# Side-chain replacements in a minibinder against a cyclase/dehydrase

The target was a cyclase/dehydrase from Gammaproteobacteria.

Target sequence: MAITVSIELNRELDIPGSYDDVFDLLADVPRSASHFPKVDKLVDLGDNTYRWEMEKVGVDKHAIQSVYACKYSADKSSGTIAWEPVKGEGNGVVRGSWTITSKGDDVTAVKFKTNAELTVPLPSLLKLAISPVIKHEFNSLVDTYMSNLKKAF

Starting binder sequence: NDEELIKEVIDKLKELVKEYKEKGIEEAKEYIRIGIEFFKSFLKNNGLVTKEAERILNALLESL

Computed backbone of the complex, before any changes:
């Protein structure tokens, strides 16, 4: 009795900040996560690995919480930050990357890509009705994250 | 956009109610109720409640 929803998100924006400052903010997972909305808890598992425990959606017995862990890597010379899923740390499998490029004049271009699969304890007959809700929530969270990051500079 | 999401979800919930009522599948009623309640909670938690959506969703619940 479970629904799996697959989500692919891509975003691009210019941040008014130097390459070094933007890269360093994004590579610092707790600092970057402070700009992500509705994060209930970010758990440091060591080895640049973090479990995201998102704010619950719904009420009591129908509440759904997204929980997933990712191991992060960063390569400042290539402008890449990536995360790969860690199994057994929740109901989500999440991976993605930042691609970070200097545009000069203290402007930095960033590309955000993420792929997620979220498994929620709802009857399969609800998949077609509920999947759009879950996808919309993730898109909204990411949009707010992008806005907050831009404002941080 | 929000309006398209609400219409899509409501349309799918209406189809579920119609299908499972016509087939007389009593145990599906509780699962459909869970779906409707979840969506109502989502709308409330995100400030997306409208009179039209609330009226339709409550009518669907009452029809179960």
């Amino acid at each position: 009795m479970a629904i799996t929803v697959s989500i692919e998100l891509n975003r691009e924006l210019d941040i008014p900040g130097s390459y070094d400052d933007v890269f360093d903010l994004l590579a610092d997972v707790p600092r970057s996560a402070s700009h992500f909305p509705k994060v209930d808890k970010l758990v440091d598992l060591g080895d640049n690995t973090y479990r995201w425990e998102m704010e619950k959606v719904g009420v009591d017995k129908h509440a759904i919480q997204s929980v997933y862990a990712c191991k992060y890597s960063a390569d400042k010379s290539s402008g890449t930050i990536a995360w790969e899923p860690v199994k057994g740390e929740g109901n989500g499998v999440v991976r993605g990357s930042w691609t970070i490029t200097s545009k000069g004049d203290d402007v930095t271009a960033v590309k955000f890509k993420t792929n997620a699969e979220l498994t929620v304890p709802l009857p399969s007959l609800l998949k077609l009705a509920i999947s759009p809700v879950i996808k919309h929530e993730f898109n909204s969270l990411v949009d707010t994250y992008m806005s907050n990051l831009k404002k941080a500079f | 956009n929000d309006e398209e999401l609400i219409k899509e979800v409501i349309d799918k919930l209406k189809e579920l109610v119609k299908e499972y009522k016509e087939k007389g599948i009593e145990e599906a009623k509780e699962y459909i109720r869970i779906g409707i309640e979840f969506f109502k909670s989502f709308l409330k938690n995100n400030g997306l409640v409208t009179k039209e959506a609330e009226r339709i969703l409550n009518a669907l619940l009452e029809s179960l």

All structures and binding outcomes below were computed, and none was tested by experiment.

## 1. L16→Y + S41→T

With L16→Y + S41→T, predicted affinity fell far below that of the starting sequence, which remained the working design. In binder helix 1, L16 had rested against target L125. Tyrosine also reached L126 and A129 and hydrogen-bonded to the target backbone, but binder L13 lost contact with target A129. In helix 2, T41 touched target G58 as serine had. These contacts did not explain so large a drop.

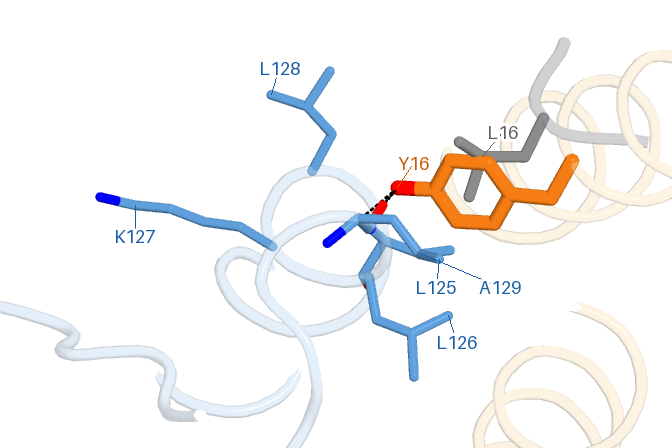
L16→Y beside target residues L125 to A129, with the old side chain in gray, the new one in orange and the target residues in blue. In every panel, a dashed line is a polar contact in that particular model; the text follows the consensus of the predictions, so the two can differ.

## 2. S41→P

When S41→P was present, the binder's modelled hold loosened sharply. Serine had lain against target G58, whereas the mutant could not be placed reliably on the target. Proline lacks a backbone NH and probably distorted helix 2.

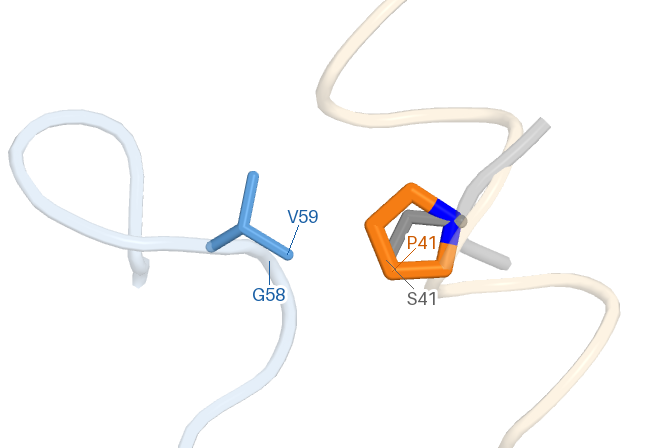
S41→P beside target G58 and V59.

## 3. L16→Y + Y20→R

Checked in silico, L16→Y + Y20→R looked like a downgrade. Binder Y16 again contacted target L125, L126 and A129. One turn along helix 1, Y20 had grazed target L125, and arginine found no lasting partner. Either replacement could have been responsible, but the added contacts did not deliver a better design.

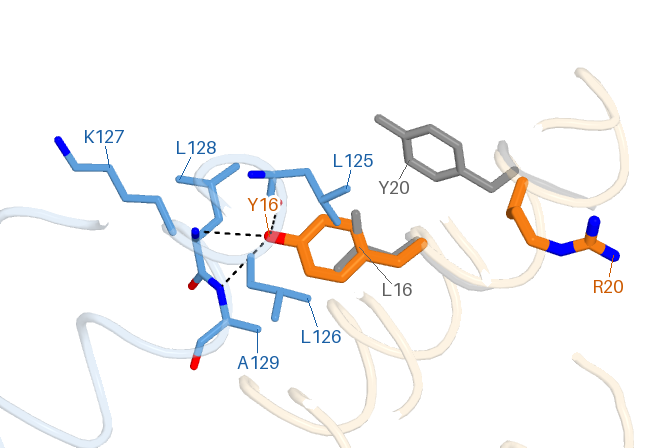
L16→Y + Y20→R with target residues L125 to A129.

## 4. N45→Q

With N45→Q, the binder appeared to bind more tightly in the model, and this mutant became the working design. In helix 2, N45 had only brushed target V57 and G58. Glutamine hydrogen-bonded to the backbone of target K56 and G58, and binder F42 gained contact with target V57. The extra methylene probably brought the amide within reach of this loop.

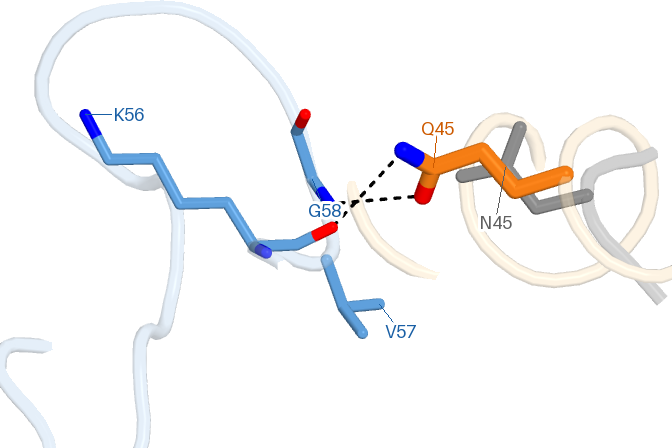
N45→Q beside target K56, V57 and G58.

## 5. L16→E + F38→R

Computed binding strength for L16→E + F38→R was far lower than for the working design, and no dependable binding arrangement emerged. Binder F38, in helix 2, had nestled among target V57, G58, I64, L122, I130 and V133, while binder L16 had met target L125. Placing charges against these nonpolar surfaces was probably costly, although the two effects were not separated.

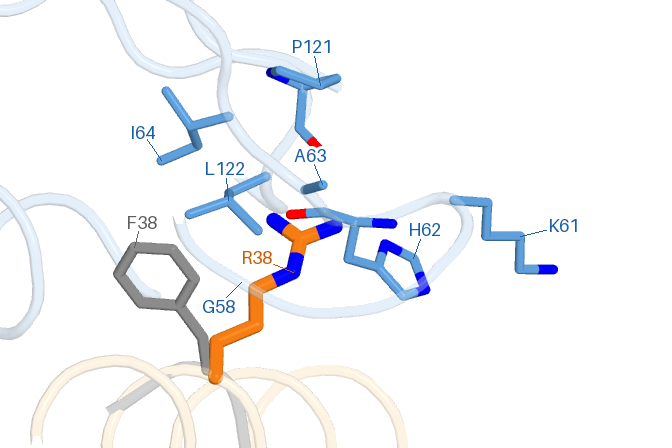
F38→R, laid onto the earlier design's pose, near target G58, H62, I64 and L122.

## 6. L5→I + E8→L

In the case of L5→I + E8→L, both in helix 1, affinity was predicted to decrease steeply. Binder L5 had spanned target P132 and H136, but isoleucine retained only H136. Binder L8 touched target P132 as glutamate had, and binder Q45 lost its bond to target K56. A β-branched residue may have fitted position 5 poorly, though removing the glutamate could also have mattered.

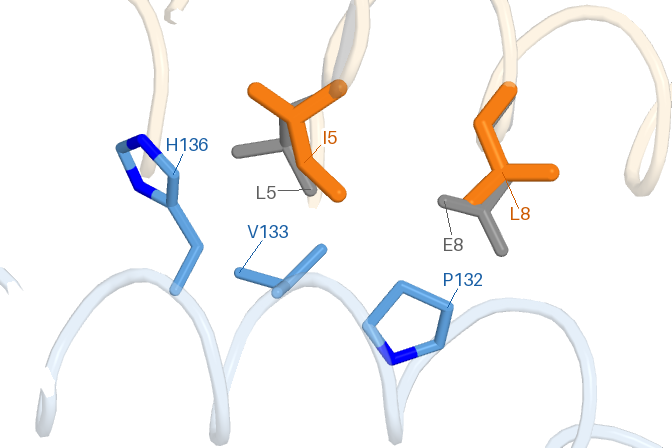
L5→I + E8→L with target P132, V133 and H136.

## 7. K12→H + Y31→D

Once K12→H + Y31→D was present, the predicted hold tightened, and both replacements joined N45→Q in the working design. In helix 1, K12 had contacted target A129, and histidine added packing and a backbone hydrogen bond at target L128. In helix 2, D31 preserved tyrosine's contacts with target P123 and L125. Binder Q45 lost its bond to target K56. The histidine contacts offered a plausible explanation, but neither replacement was tested alone.

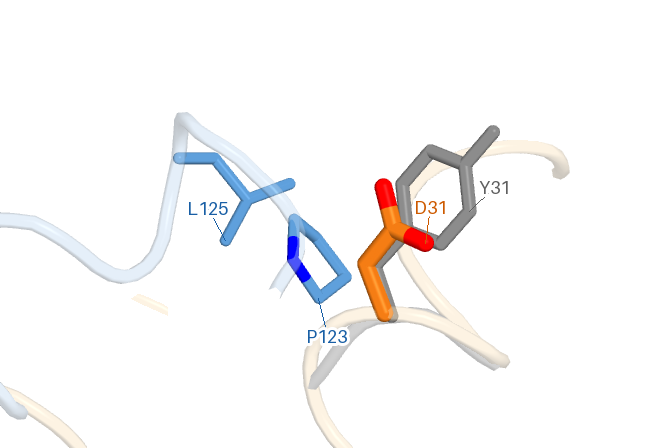
Y31→D beside target P123 and L125.

## 8. D31→Y + F42→M

Assessed computationally, D31→Y + F42→M looked like a major downgrade. The restored tyrosine still met target P123 and L125, and methionine, also in helix 2, kept phenylalanine's target partners V57, V133 and E137. Binder N46 gained a hydrogen bond to target E137, but binder I34 left target P123 and binder Q45 lost its bond to target G58. Exchanging a rigid ring for a flexible chain may have unsettled the helix's fit, though position 31 could have contributed.

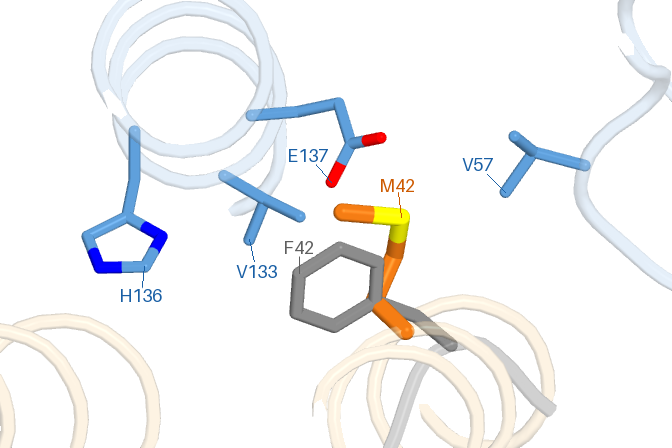
F42→M with target V57, V133, H136 and E137.

## 9. F42→Y

With F42→Y, the modelled binder appeared to bind about as tightly, so F42 was retained. Tyrosine preserved the ring's packing and added hydrogen bonds to target H136 and E137. Binder Q45 regained its bond to target K56 but lost contact with target V57. The new bonds may merely have repaid the cost of taking the hydroxyl out of water.

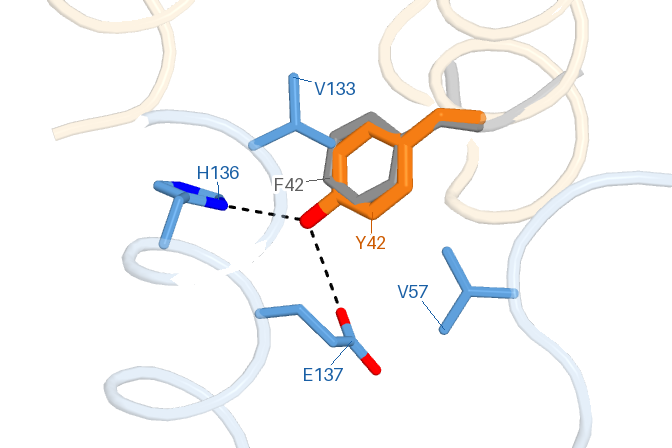
F42→Y with target V57, V133, H136 and E137.

## 10. A28→I

Predicted binding strength for A28→I seemed level with the working design, which stayed unchanged. In helix 2, alanine had scarcely reached target L125, whereas isoleucine packed against it. Binder L16 and D31 already contacted that leucine, so further coverage perhaps offered little.

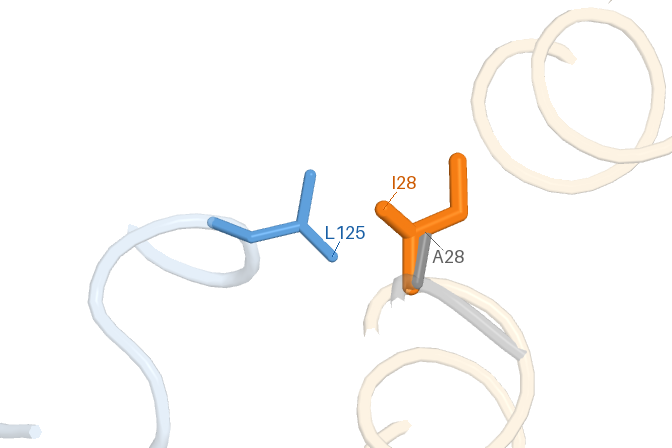
A28→I beside target L125.

## 11. L13→M + L16→Y

Following L13→M + L16→Y, affinity was expected to stay about the same, and neither was kept. In helix 1, M13 maintained leucine's contact with target A129. Binder Y16 packed more broadly than leucine and hydrogen-bonded to the backbone of target L125, L126, L128 and A129. Binder Q45 regained target K56, while binder D31 lost target L125. Methionine may have accommodated the tyrosine, but the working design had also changed since the earlier Y16 mutants.

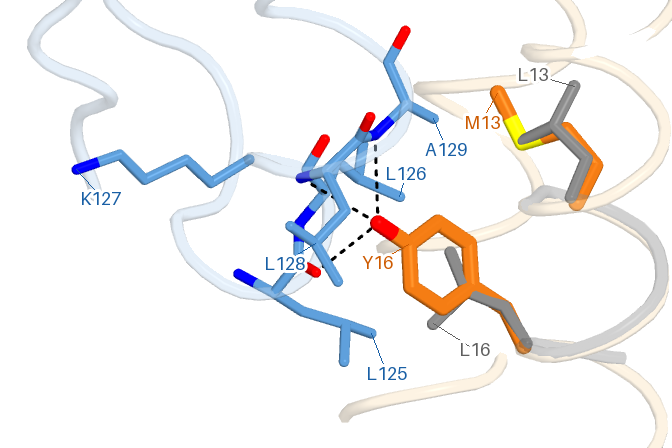
L13→M + L16→Y with target residues L125 to A129.

## 12. F42→K

With F42→K in place, the computed hold loosened. Lysine kept contact with target V57, V133 and E137 and formed a salt bridge with the last. Binder N46 also bonded to target E137, and binder Q45 exchanged its bond to target G58 for one to target E55. The charge pair apparently could not compensate for removing an aromatic ring from beside the valines.

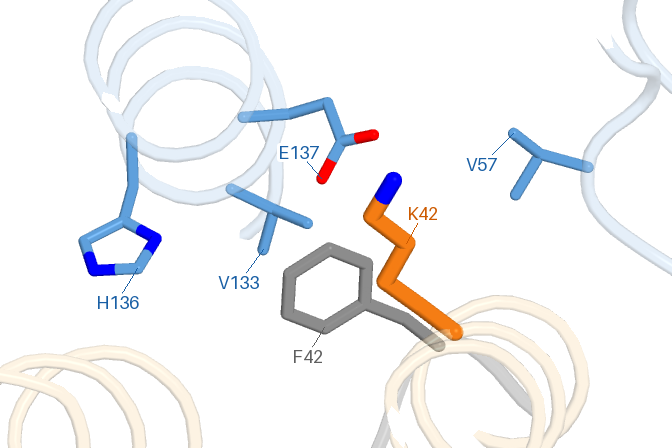
F42→K with target V57, V133, H136 and E137.

## 13. N1→T + Q45→L

In silico, N1→T + Q45→L looked like a step down. The binder's first residue only skimmed target H136 in either form. Binder L45 lay against target G58 and V59, giving up glutamine's packing on target V57 and its backbone bond to G58. Loss of the amide was the likelier cause.

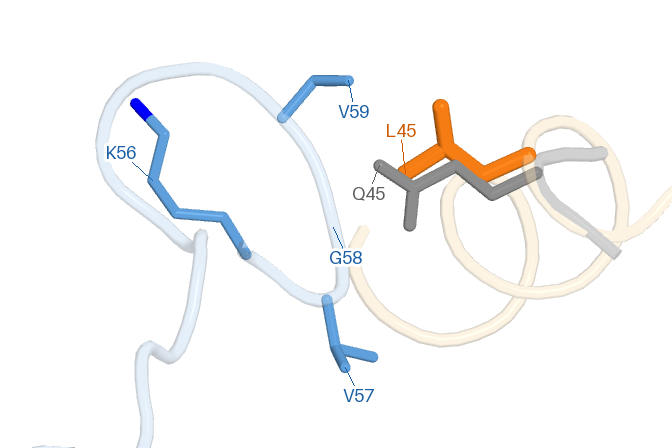
Q45→L beside target residues K56 to V59.

## 14. L16→G + D31→H

With L16→G + D31→H, the binder was predicted to bind far less tightly. Binder G16 hardly reached target L125, and binder H31 traded that leucine for target M1 while keeping P123. Binder I34 lost target P123, although binder V9, I32 and Q45 gained contacts. Altered packing around target L125 and glycine's weak helix preference were both plausible causes.

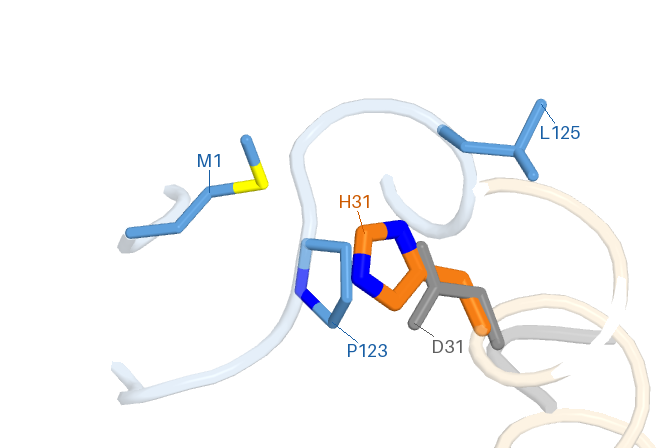
D31→H with target M1, P123 and L125.

## 15. L5→G

Modelled binding strength for L5→G seemed far lower than for the working design. Leucine had covered target P132, V133 and H136, whereas glycine made no persistent contact. This single replacement suggested that L5 anchored helix 1, although glycine may also have weakened the helix itself.

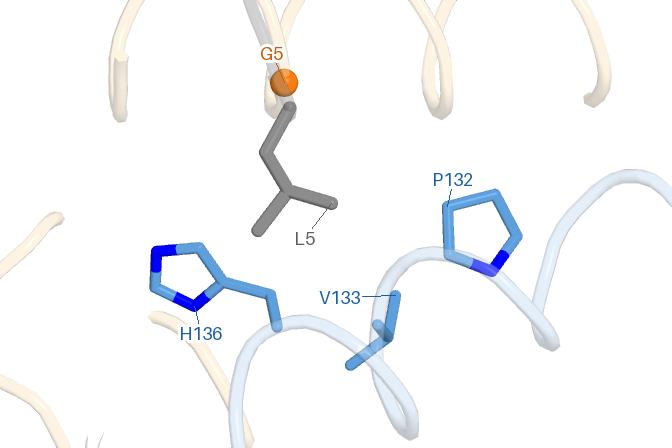
L5→G with target P132, V133 and H136.

## 16. L16→F

In the case of L16→F, predicted affinity stayed roughly level, and leucine was retained. Phenylalanine extended the contact from target L125 to L126 and A129. As in the tyrosine mutants, a wider footprint came without a gain, suggesting that leucine already supplied the useful packing.

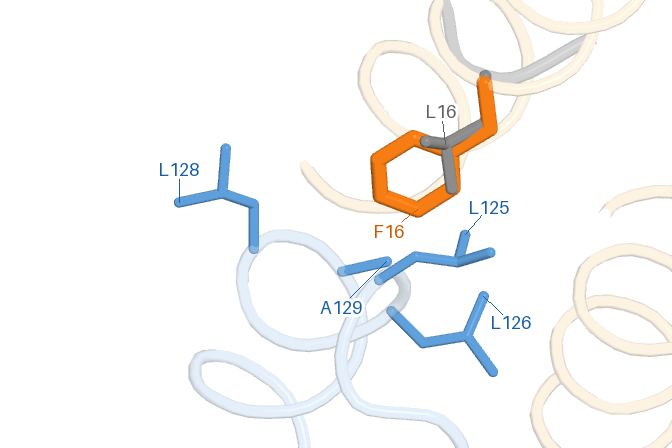
L16→F with target L125, L126, L128 and A129.

## 17. N46→S + S63→A

When N46→S + S63→A was present, the predicted hold was essentially unchanged, and neither replacement was adopted. In helix 2, N46 had hydrogen-bonded to target K38, whereas serine only grazed target E137. Position 63, in binder helix 3, had no stable target contact in either form. The bond to the lysine therefore seemed dispensable.

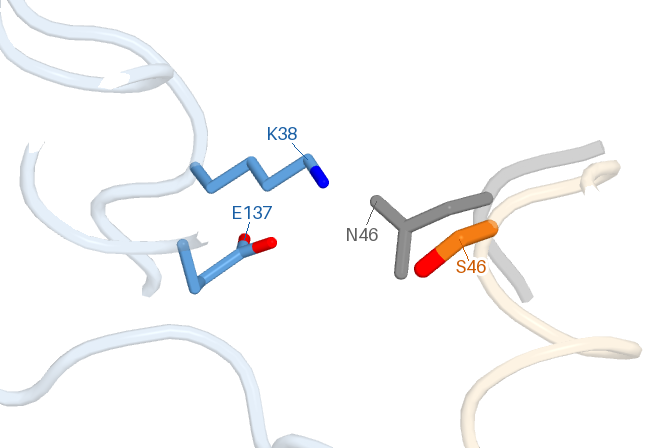
N46→S with target K38 and E137.

## Final design

The best design was mutant 7, carrying K12→H + Y31→D + N45→Q relative to the start. It was predicted to bind far better than the starting binder, with a confidently modelled interface.

Final binder sequence: NDEELIKEVIDHLKELVKEYKEKGIEEAKEDIRIGIEFFKSFLKQNGLVTKEAERILNALLESL

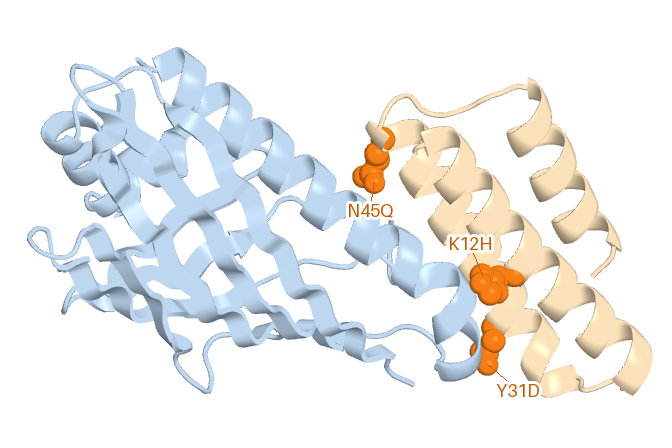
The final complex, with the target in pale blue, the binder in pale orange and the side chains that differ from the start as orange spheres.

## What the target wanted from a binder

The predictions favored nonpolar side chains along the target's helical L125–E137 stretch and the neighboring loop. On the binder, these were leucine at position 5, leucine or phenylalanine at 16, phenylalanine at 38, and phenylalanine or tyrosine at 42. The case for position 38 rested on its contacts and one paired mutant. The predictions also favored glutamine at 45, reaching the backbone of target G58, and the binder pair H12 and D31 near target L128 and P123.

They disfavored proline at binder position 41, glycine at 5 and lysine at 42. Paired mutants also argued, less directly, against charges at 16 and 38, glycine at 16, isoleucine at 5, methionine at 42 and leucine at 45. Extra bulk at 16 or 28 and extra hydrogen bonds at 42 brought no predicted advantage.